User: Which surface of the archaeal large ribosomal subunit protein eL18 does this nanobody cover?

Target: MNLLRLKLIKFLKKKSKENDAPIWMSVAKFLERPRIVNVGKISRLTKDGDLVIVPGKVLGGGSINHNVIVGAYNFSEKARRKINEAGGKALSLEEFINLYPKGSRVLVIGG

Starting nanobody: QVQLVESGGGLVQAGGSLRLSCAASESISSFQAMGWFRQAPGPEREFVATISMSDGNTYYRNSVKGRFTISRDNAKNTVYLQMNNMKPEDTAVYYCAAIRDHLTFSPEFFDYWGQGTQVTVSS

Co-folded model of the target and the binder:
Amino acid sequence: MNLLRLKLIKFLKKKSKENDAPIWMSVAKFLERPRIVNVGKISRLTKDGDLVIVPGKVLGGGSINHNVIVGAYNFSEKARRKINEAGGKALSLEEFINLYPKGSRVLVIGG
Amino acid sequence: QVQLVESGGGLVQAGGSLRLSCAASESISSFQAMGWFRQAPGPEREFVATISMSDGNTYYRNSVKGRFTISRDNAKNTVYLQMNNMKPEDTAVYYCAAIRDHLTFSPEFFDYWGQGTQVTVSS
Repeated sequence: MNLLRLKLIKFLKKKSKENDAPIWMSVAKFLERPRIVNVGKISRLTKDGDLVIVPGKVLGGGSINHNVIVGAYNFSEKARRKINEAGGKALSLEEFINLYPKGSRVLVIGG
Repeated sequence: QVQLVESGGGLVQAGGSLRLSCAASESISSFQAMGWFRQAPGPEREFVATISMSDGNTYYRNSVKGRFTISRDNAKNTVYLQMNNMKPEDTAVYYCAAIRDHLTFSPEFFDYWGQGTQVTVSS
């Protein structure tokens, strides 16, 4: 496990405690073994306007044609483009938590 | 149709213990997550505990961490909530819930709900 990922895991555990938000603890635990999720799976499991965390990498496989705000450890360039073109956002986990610190109404995909 | 049936509720003295069970009508491994929520007199169901079915990891609200334990028995299609060192503020109707496709901590996303079991903690 690389140093950057370890620092992110510690940050998530801290945010979970600070915000009484068990979702960040769940993301921290999943990042010990990061998931790989294609945008097609995100599309099938979400509705327009949903807030989603992928505790891992998002790849560009499949299609997405509705607005989803996605936070992830990493995105392929294809995945970022497809999410943006569908009207959504591809955010780092830090950016996502700054916007949604309590994790209310957030779905975790990848697990 | 999926059915969840809670049992094990009742009256307990402060400091006591209860164990809740939630029996599912299908394999619990078919869900992404199962969890417990509770509703006291007040505005909403609050998250208590969740177990992720893919890896068995458990998550708790801060106020019950260290006192409550969620666990599962796949062979019996049952999820448990062991509640130790109970306090009057734990008094609520406890609901078992399941979601097929996501891990979440927000009650509005859970697909299946039990009817609830009353837990009352006297001082």

Model: It covers a helical face running from target P22 to F30, the strand from L107 to I109 with the loop before it, and nearby D20 and L45. Numbering is sequential along each chain, with no antibody scheme. All structures and binding effects here are predictions, not measurements.

User: Does binding survive Y59T, D101L and T104I intact?

Model: No, it is predicted to weaken sharply. In the starting design, CDR2's Y59 lies against target M25, S26 and K29. In CDR3, D101 meets target L45 and T104 hydrogen-bonds to the backbone of target V106. The variant has no reliable placement, so the loss can't be traced to one edit.

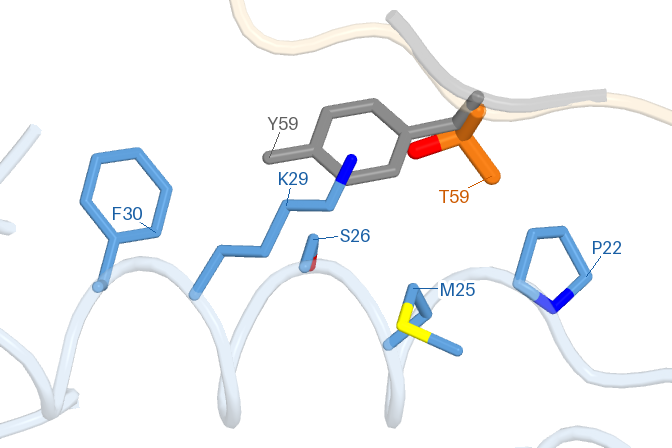
Y59T laid onto the earlier pose near target M25, S26 and K29, with the old side chain gray, the new one orange and target residues blue. In every panel, a dashed line is a polar contact in that particular model; a bond that most other predictions lack is treated as absent in the text.

User: Tell me what F105L does to affinity.

Model: It lowers predicted affinity greatly. This CDR3 phenylalanine rests on target P22, I23 and S26, and with leucine no dependable pose emerges. Both are hydrophobic, so the ring's size and flat shape probably matter.

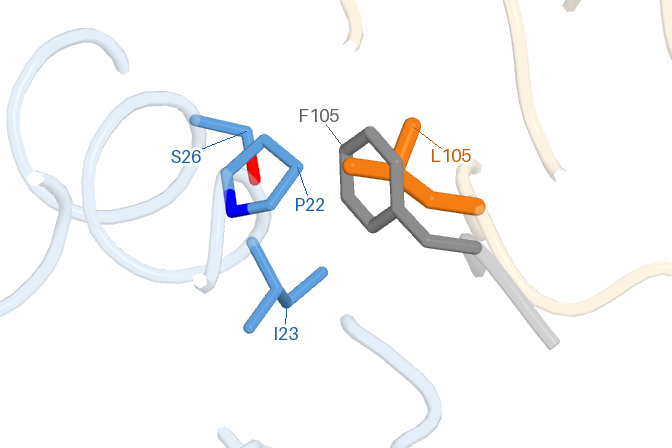
F105L beside target P22, I23 and S26.

User: With S52N and F110Y, would the complex be more or less stable?

Model: More stable, as modelled, and this becomes the working design. CDR2 position 52 only grazes target F30 either way, and CDR3 position 110 makes no lasting contact. Binder L103 and T104 settle against target V108 and L107, while D101 leaves target L45 and H102 leaves target I109. Any benefit seems indirect.

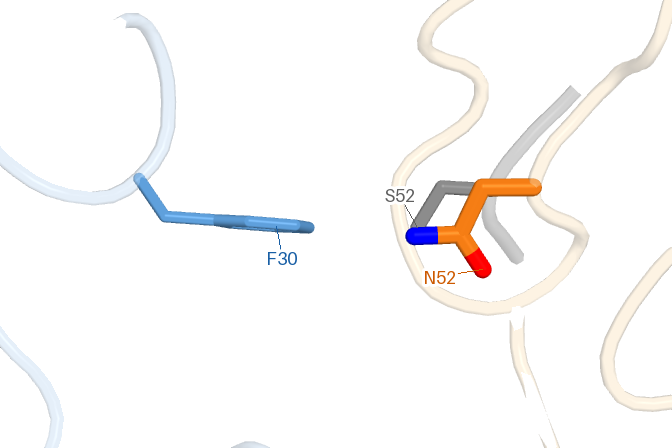
S52N near target F30.

User: Sort N57Y, H102Y and D111K together: stronger binder, weaker binder or no change.

Model: A stronger binder, by prediction, so all three carry forward. In CDR2, Y57 lies along target K29, which asparagine only brushed. In CDR3, Y102 keeps target L45 and L107 and adds I109, but gives up histidine's backbone hydrogen bond to L45. Position 111 stays off the target, and binder T58 and Y59 lose hold of target K29. Larger rings plausibly suit the lysine's hydrocarbon stem and the hydrophobic strand, though no edit is isolated.

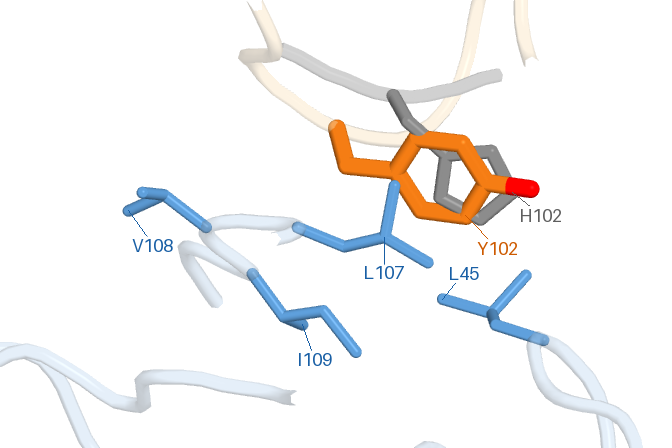
H102Y among target L45, L107, V108 and I109.

User: Is binding preserved in the Y59S and S106Y variant?

Model: No, predicted binding is much reduced. S59 hydrogen-bonds to target S26 but gives up the ring's cover of M25. CDR3's S106 bonds to the backbone of target R105, whereas Y106 bonds to that of G103 and leans on G103, S104 and R105. The new contacts apparently don't repay the losses.

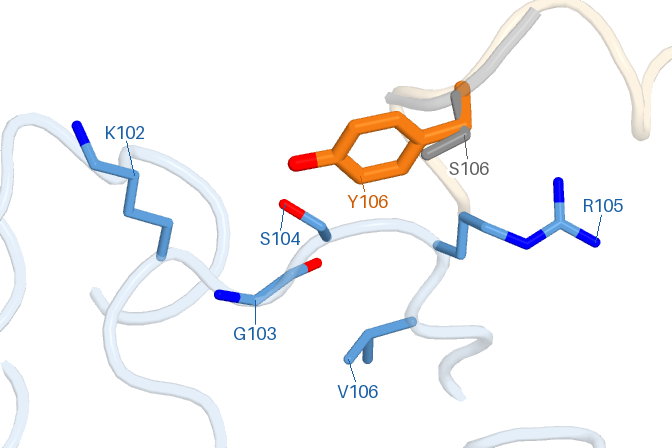
S106Y by target G103, S104 and R105.

User: Which direction does binding move with N52L, F105S and F109N?

Model: Steeply downward in the prediction. These edits remove the ring on target P22 and I23 and another CDR3 ring, on target R105 and L107, while replacing the marginal N52. No trustworthy pose remains. Given F105L, losing F105 could be enough to explain it.

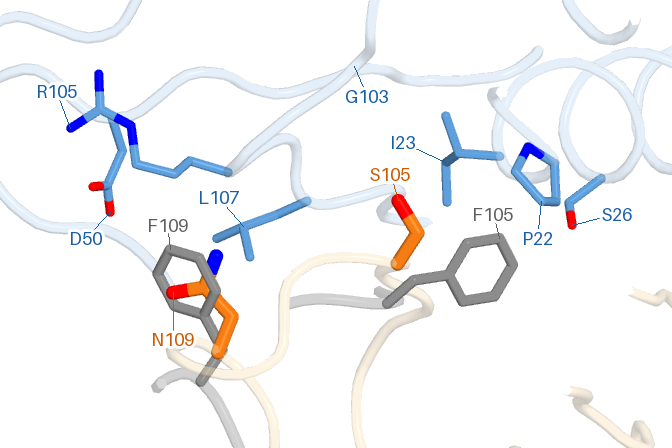
F109N and F105S near target P22, I23, R105 and L107.

User: Does binding survive I99V intact?

Model: Yes, and it is predicted to improve, so V99 joins the working design. Neither residue at this CDR3 position holds a contact with the target. Binder F105 regains target S26, while Y102 loses target L45 and T104 loses its packing against target L107. The smaller side chain may let the loop settle differently, but the contacts don't explain the gain.

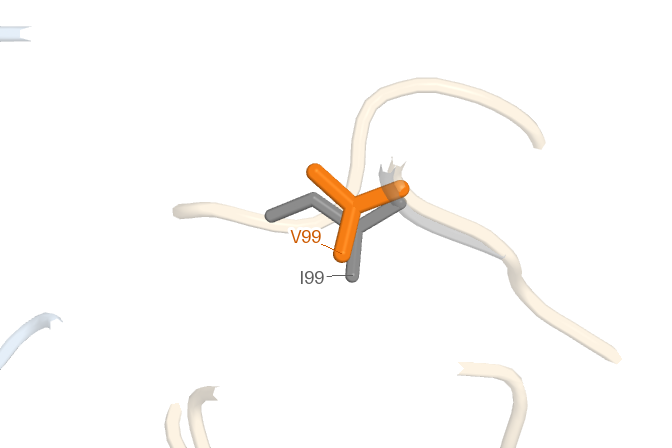
I99V, with no target residue close enough to draw.

User: What does Y59M do to affinity?

Model: Computed affinity falls heavily. Methionine keeps target M25 and reaches P22 but leaves S26, as does binder F105. A flexible chain seems a poor substitute for tyrosine's broad ring on this helix.

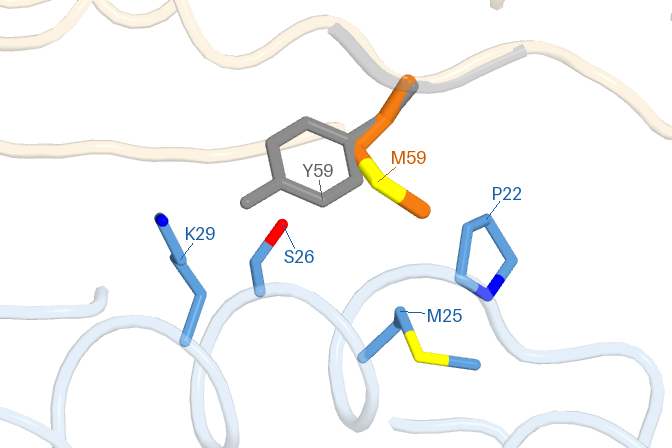
Y59M beside target P22, M25 and S26.

User: If Y102R went in, would the complex be more or less stable?

Model: Far less stable, as modelled. Arginine still rests against target L107, and framework R61 even gains a salt bridge to target D20. A positive charge may sit badly on this hydrophobic patch, though the contacts show no clear cause.

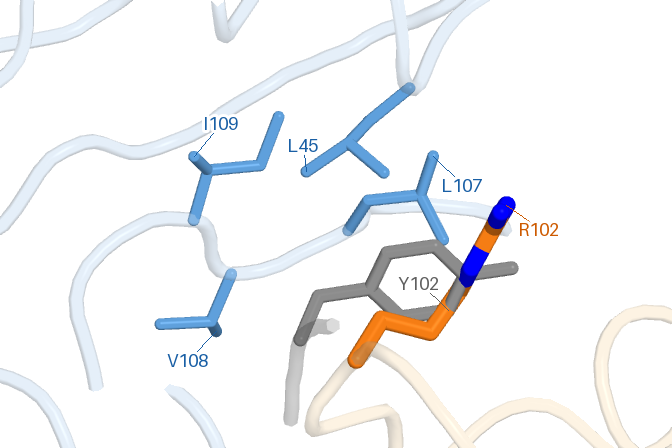
Y102R near target L45, L107 and I109.

User: Are Y57R and L103F together stronger, weaker or no change?

Model: Much weaker by prediction, with a different pose. Y57's packing and hydrogen bond with target K29 give way to an arginine near target K47, positive against positive. In CDR3, F103 keeps the backbone pairing with target V108, adds one with V106 and touches L107. Repulsion is a plausible cause, but this design can't separate the edits.

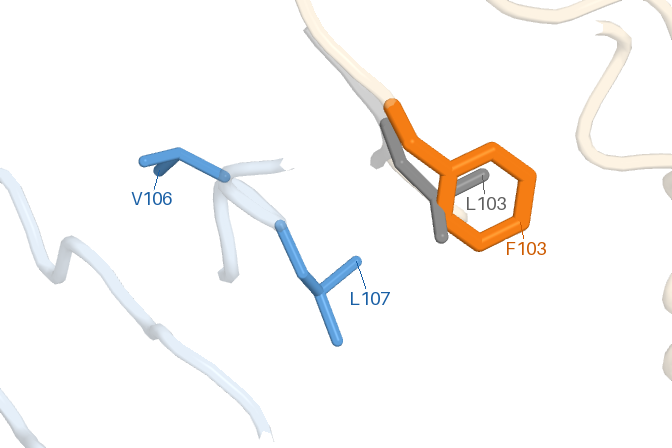
L103F near target V106 and L107, with the old binder laid onto the new pose.

User: Is binding preserved with D55E and Y102G?

Model: No, it is expected to drop steeply. CDR2's D55 only skims target K29, while the longer glutamate forms a salt bridge with target R35. Glycine at 102 all but loses target L107. Stripping that side chain, and loosening the loop, may outweigh the bridge.

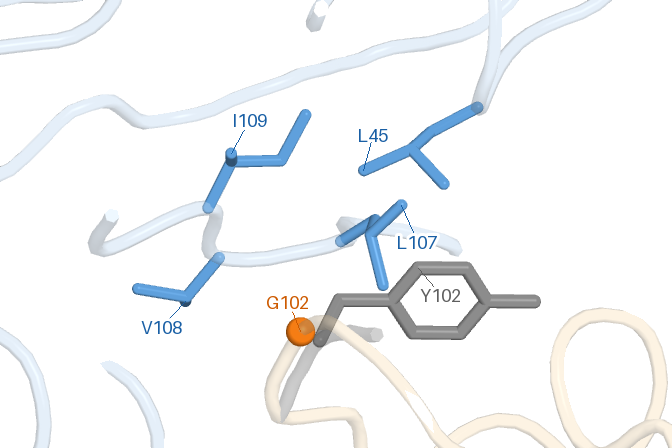
Y102G near target L107 and V108.

User: Which way does binding move with L103F alone?

Model: It stays about flat in the prediction, and the working design keeps leucine. The ring adds contact with target S26 and F30, and the pairing with target V108 persists, since it uses only backbone atoms. This points to Y57R, alone or in combination, as the cause of the earlier drop.

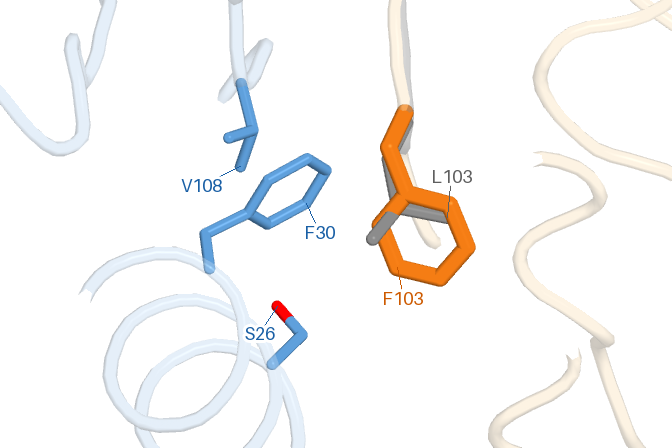
L103F beside target S26, F30 and V108.

User: Does binding survive Y57W intact?

Model: Yes, predicted binding is about the same, and tyrosine stays. Tryptophan lies against target K29 without tyrosine's hydrogen bond, suggesting that an aromatic face matters more here than the hydroxyl.

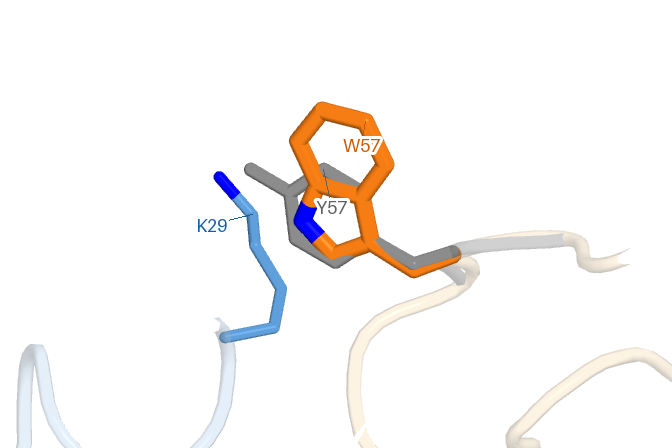
Y57W against target K29.

User: Tell me what Y102N does to affinity.

Model: It cuts predicted affinity sharply. Asparagine still touches target L107, so the contacts alone don't explain it. Like arginine, it may be too polar for the patch.

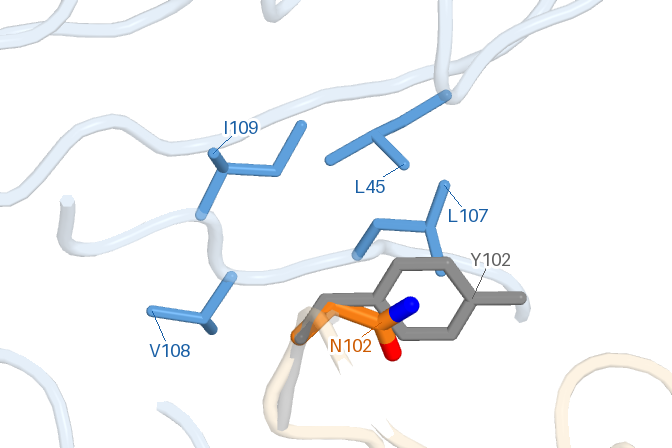
Y102N near target L45, L107 and I109.

User: Would S106L make the complex more or less stable?

Model: Much less stable in the model. Leucine can't make serine's hydrogen bond to the backbone of target R105, and finds no steady partner. The pose shifts, and binder T104 and N62 lose their bonds to target V106 and D20. The small hydroxyl probably helps hold the loop in register.

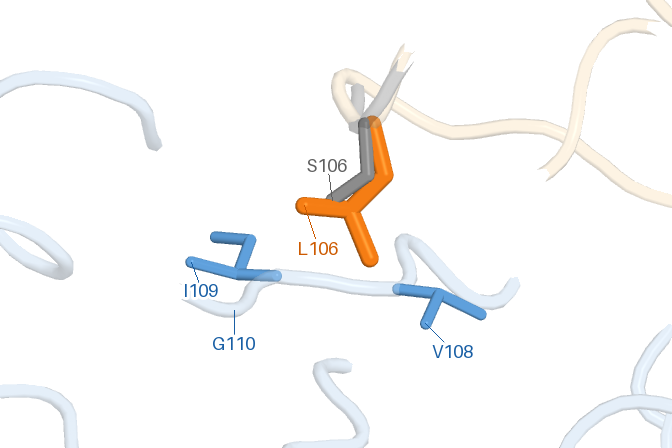
S106L near target V108, I109 and G110, with the old binder laid onto the new pose.

User: Sort S54I, D55Y and T104V together: stronger, weaker or no change.

Model: Far weaker, as computed. In CDR2, position 54 loses its faint touch on target F30, while Y55 lies against target F30 and R35 and hydrogen-bonds to R35. V104 meets target L107 but lacks threonine's bond to the V106 backbone, and binder S106 loses its bond too. Those broken bonds may be the cost, though the edits aren't separated.

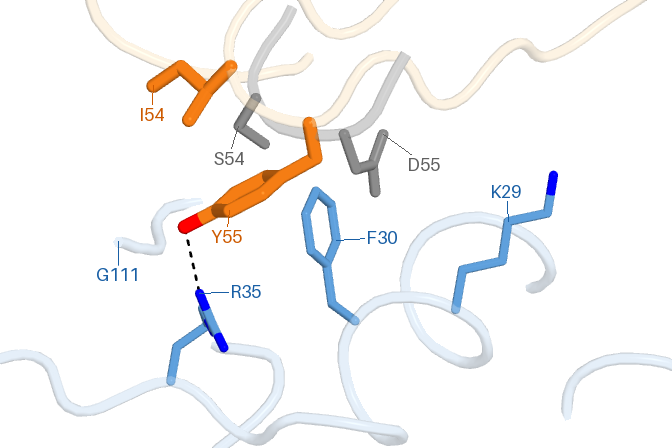
D55Y and S54I near target K29, F30 and R35.

User: Is binding preserved with Y57T and Y59H?

Model: No, it is predicted to fall a long way. T57 scarcely reaches target K29, and H59 hydrogen-bonds to target S26 but leaves M25. As with serine at 59, a polar bond seems not to make up for lost aromatic surface.

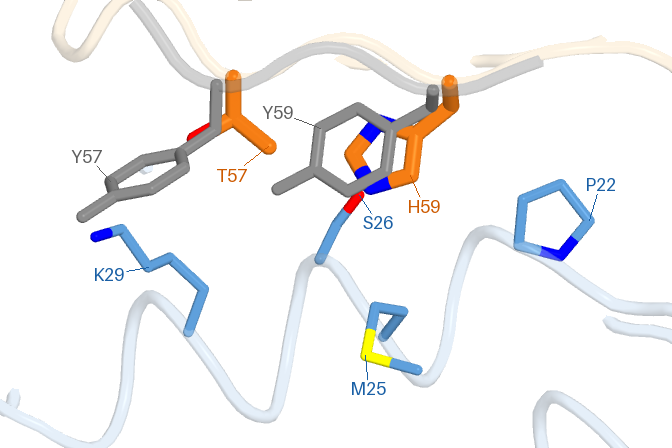
Y59H and Y57T by target M25, S26 and K29.

User: Which direction does binding move with Y102P and F109L?

Model: Hardly anywhere, by prediction, so neither is kept. Proline meets target L107 and adds I109, while L109 retains phenylalanine's contacts with target R105 and L107. Nonpolar replacements appear acceptable at both positions, at least together.

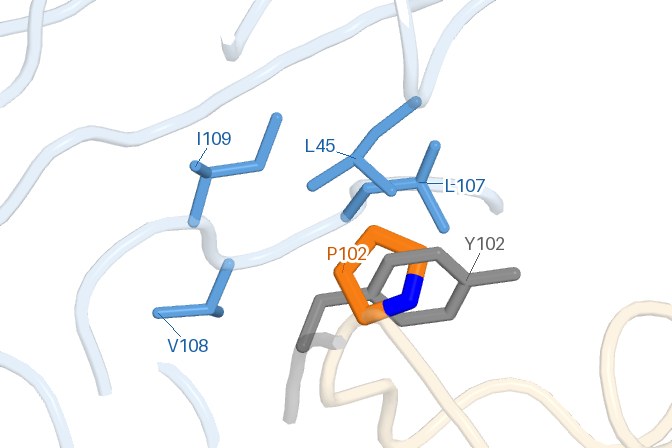
Y102P near target L107 and I109.

User: Which design is best overall, and what does this target want?

Model: The best carries S52N, N57Y, I99V, H102Y, F110Y and D111K. It is predicted to bind far better than the start, with a confidently modelled interface.

Final nanobody: QVQLVESGGGLVQAGGSLRLSCAASESISSFQAMGWFRQAPGPEREFVATINMSDGYTYYRNSVKGRFTISRDNAKNTVYLQMNNMKPEDTAVYYCAAVRDYLTFSPEFYKYWGQGTQVTVSS

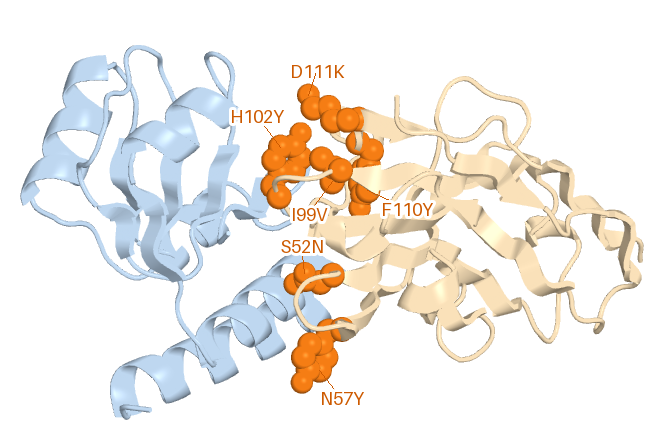
The whole final complex, with the target pale blue, the binder pale orange and side chains that differ from the start as orange spheres.

The predictions favor aromatic cover of the target's helix: binder F105 on P22, I23 and S26, Y59 on M25 and S26, and tyrosine or tryptophan at 57 on K29. Along the target's strand and loop, they favor binder 103 pairing with the V108 backbone, as leucine or phenylalanine, and the small hydroxyls of T104 and S106 bonding to the V106 and R105 backbones. The evidence for T104 comes only from combined edits.

Target L107 seems to want largely nonpolar partners at binder 102 and 109. Binder E108 with target R105, and framework N62 with target D20, complete the polar contacts, though neither is varied.

The predictions argue against arginine or asparagine at 102, bulky replacements for S106, giving up the rings of F105 or Y59, and probably a positive charge at 57.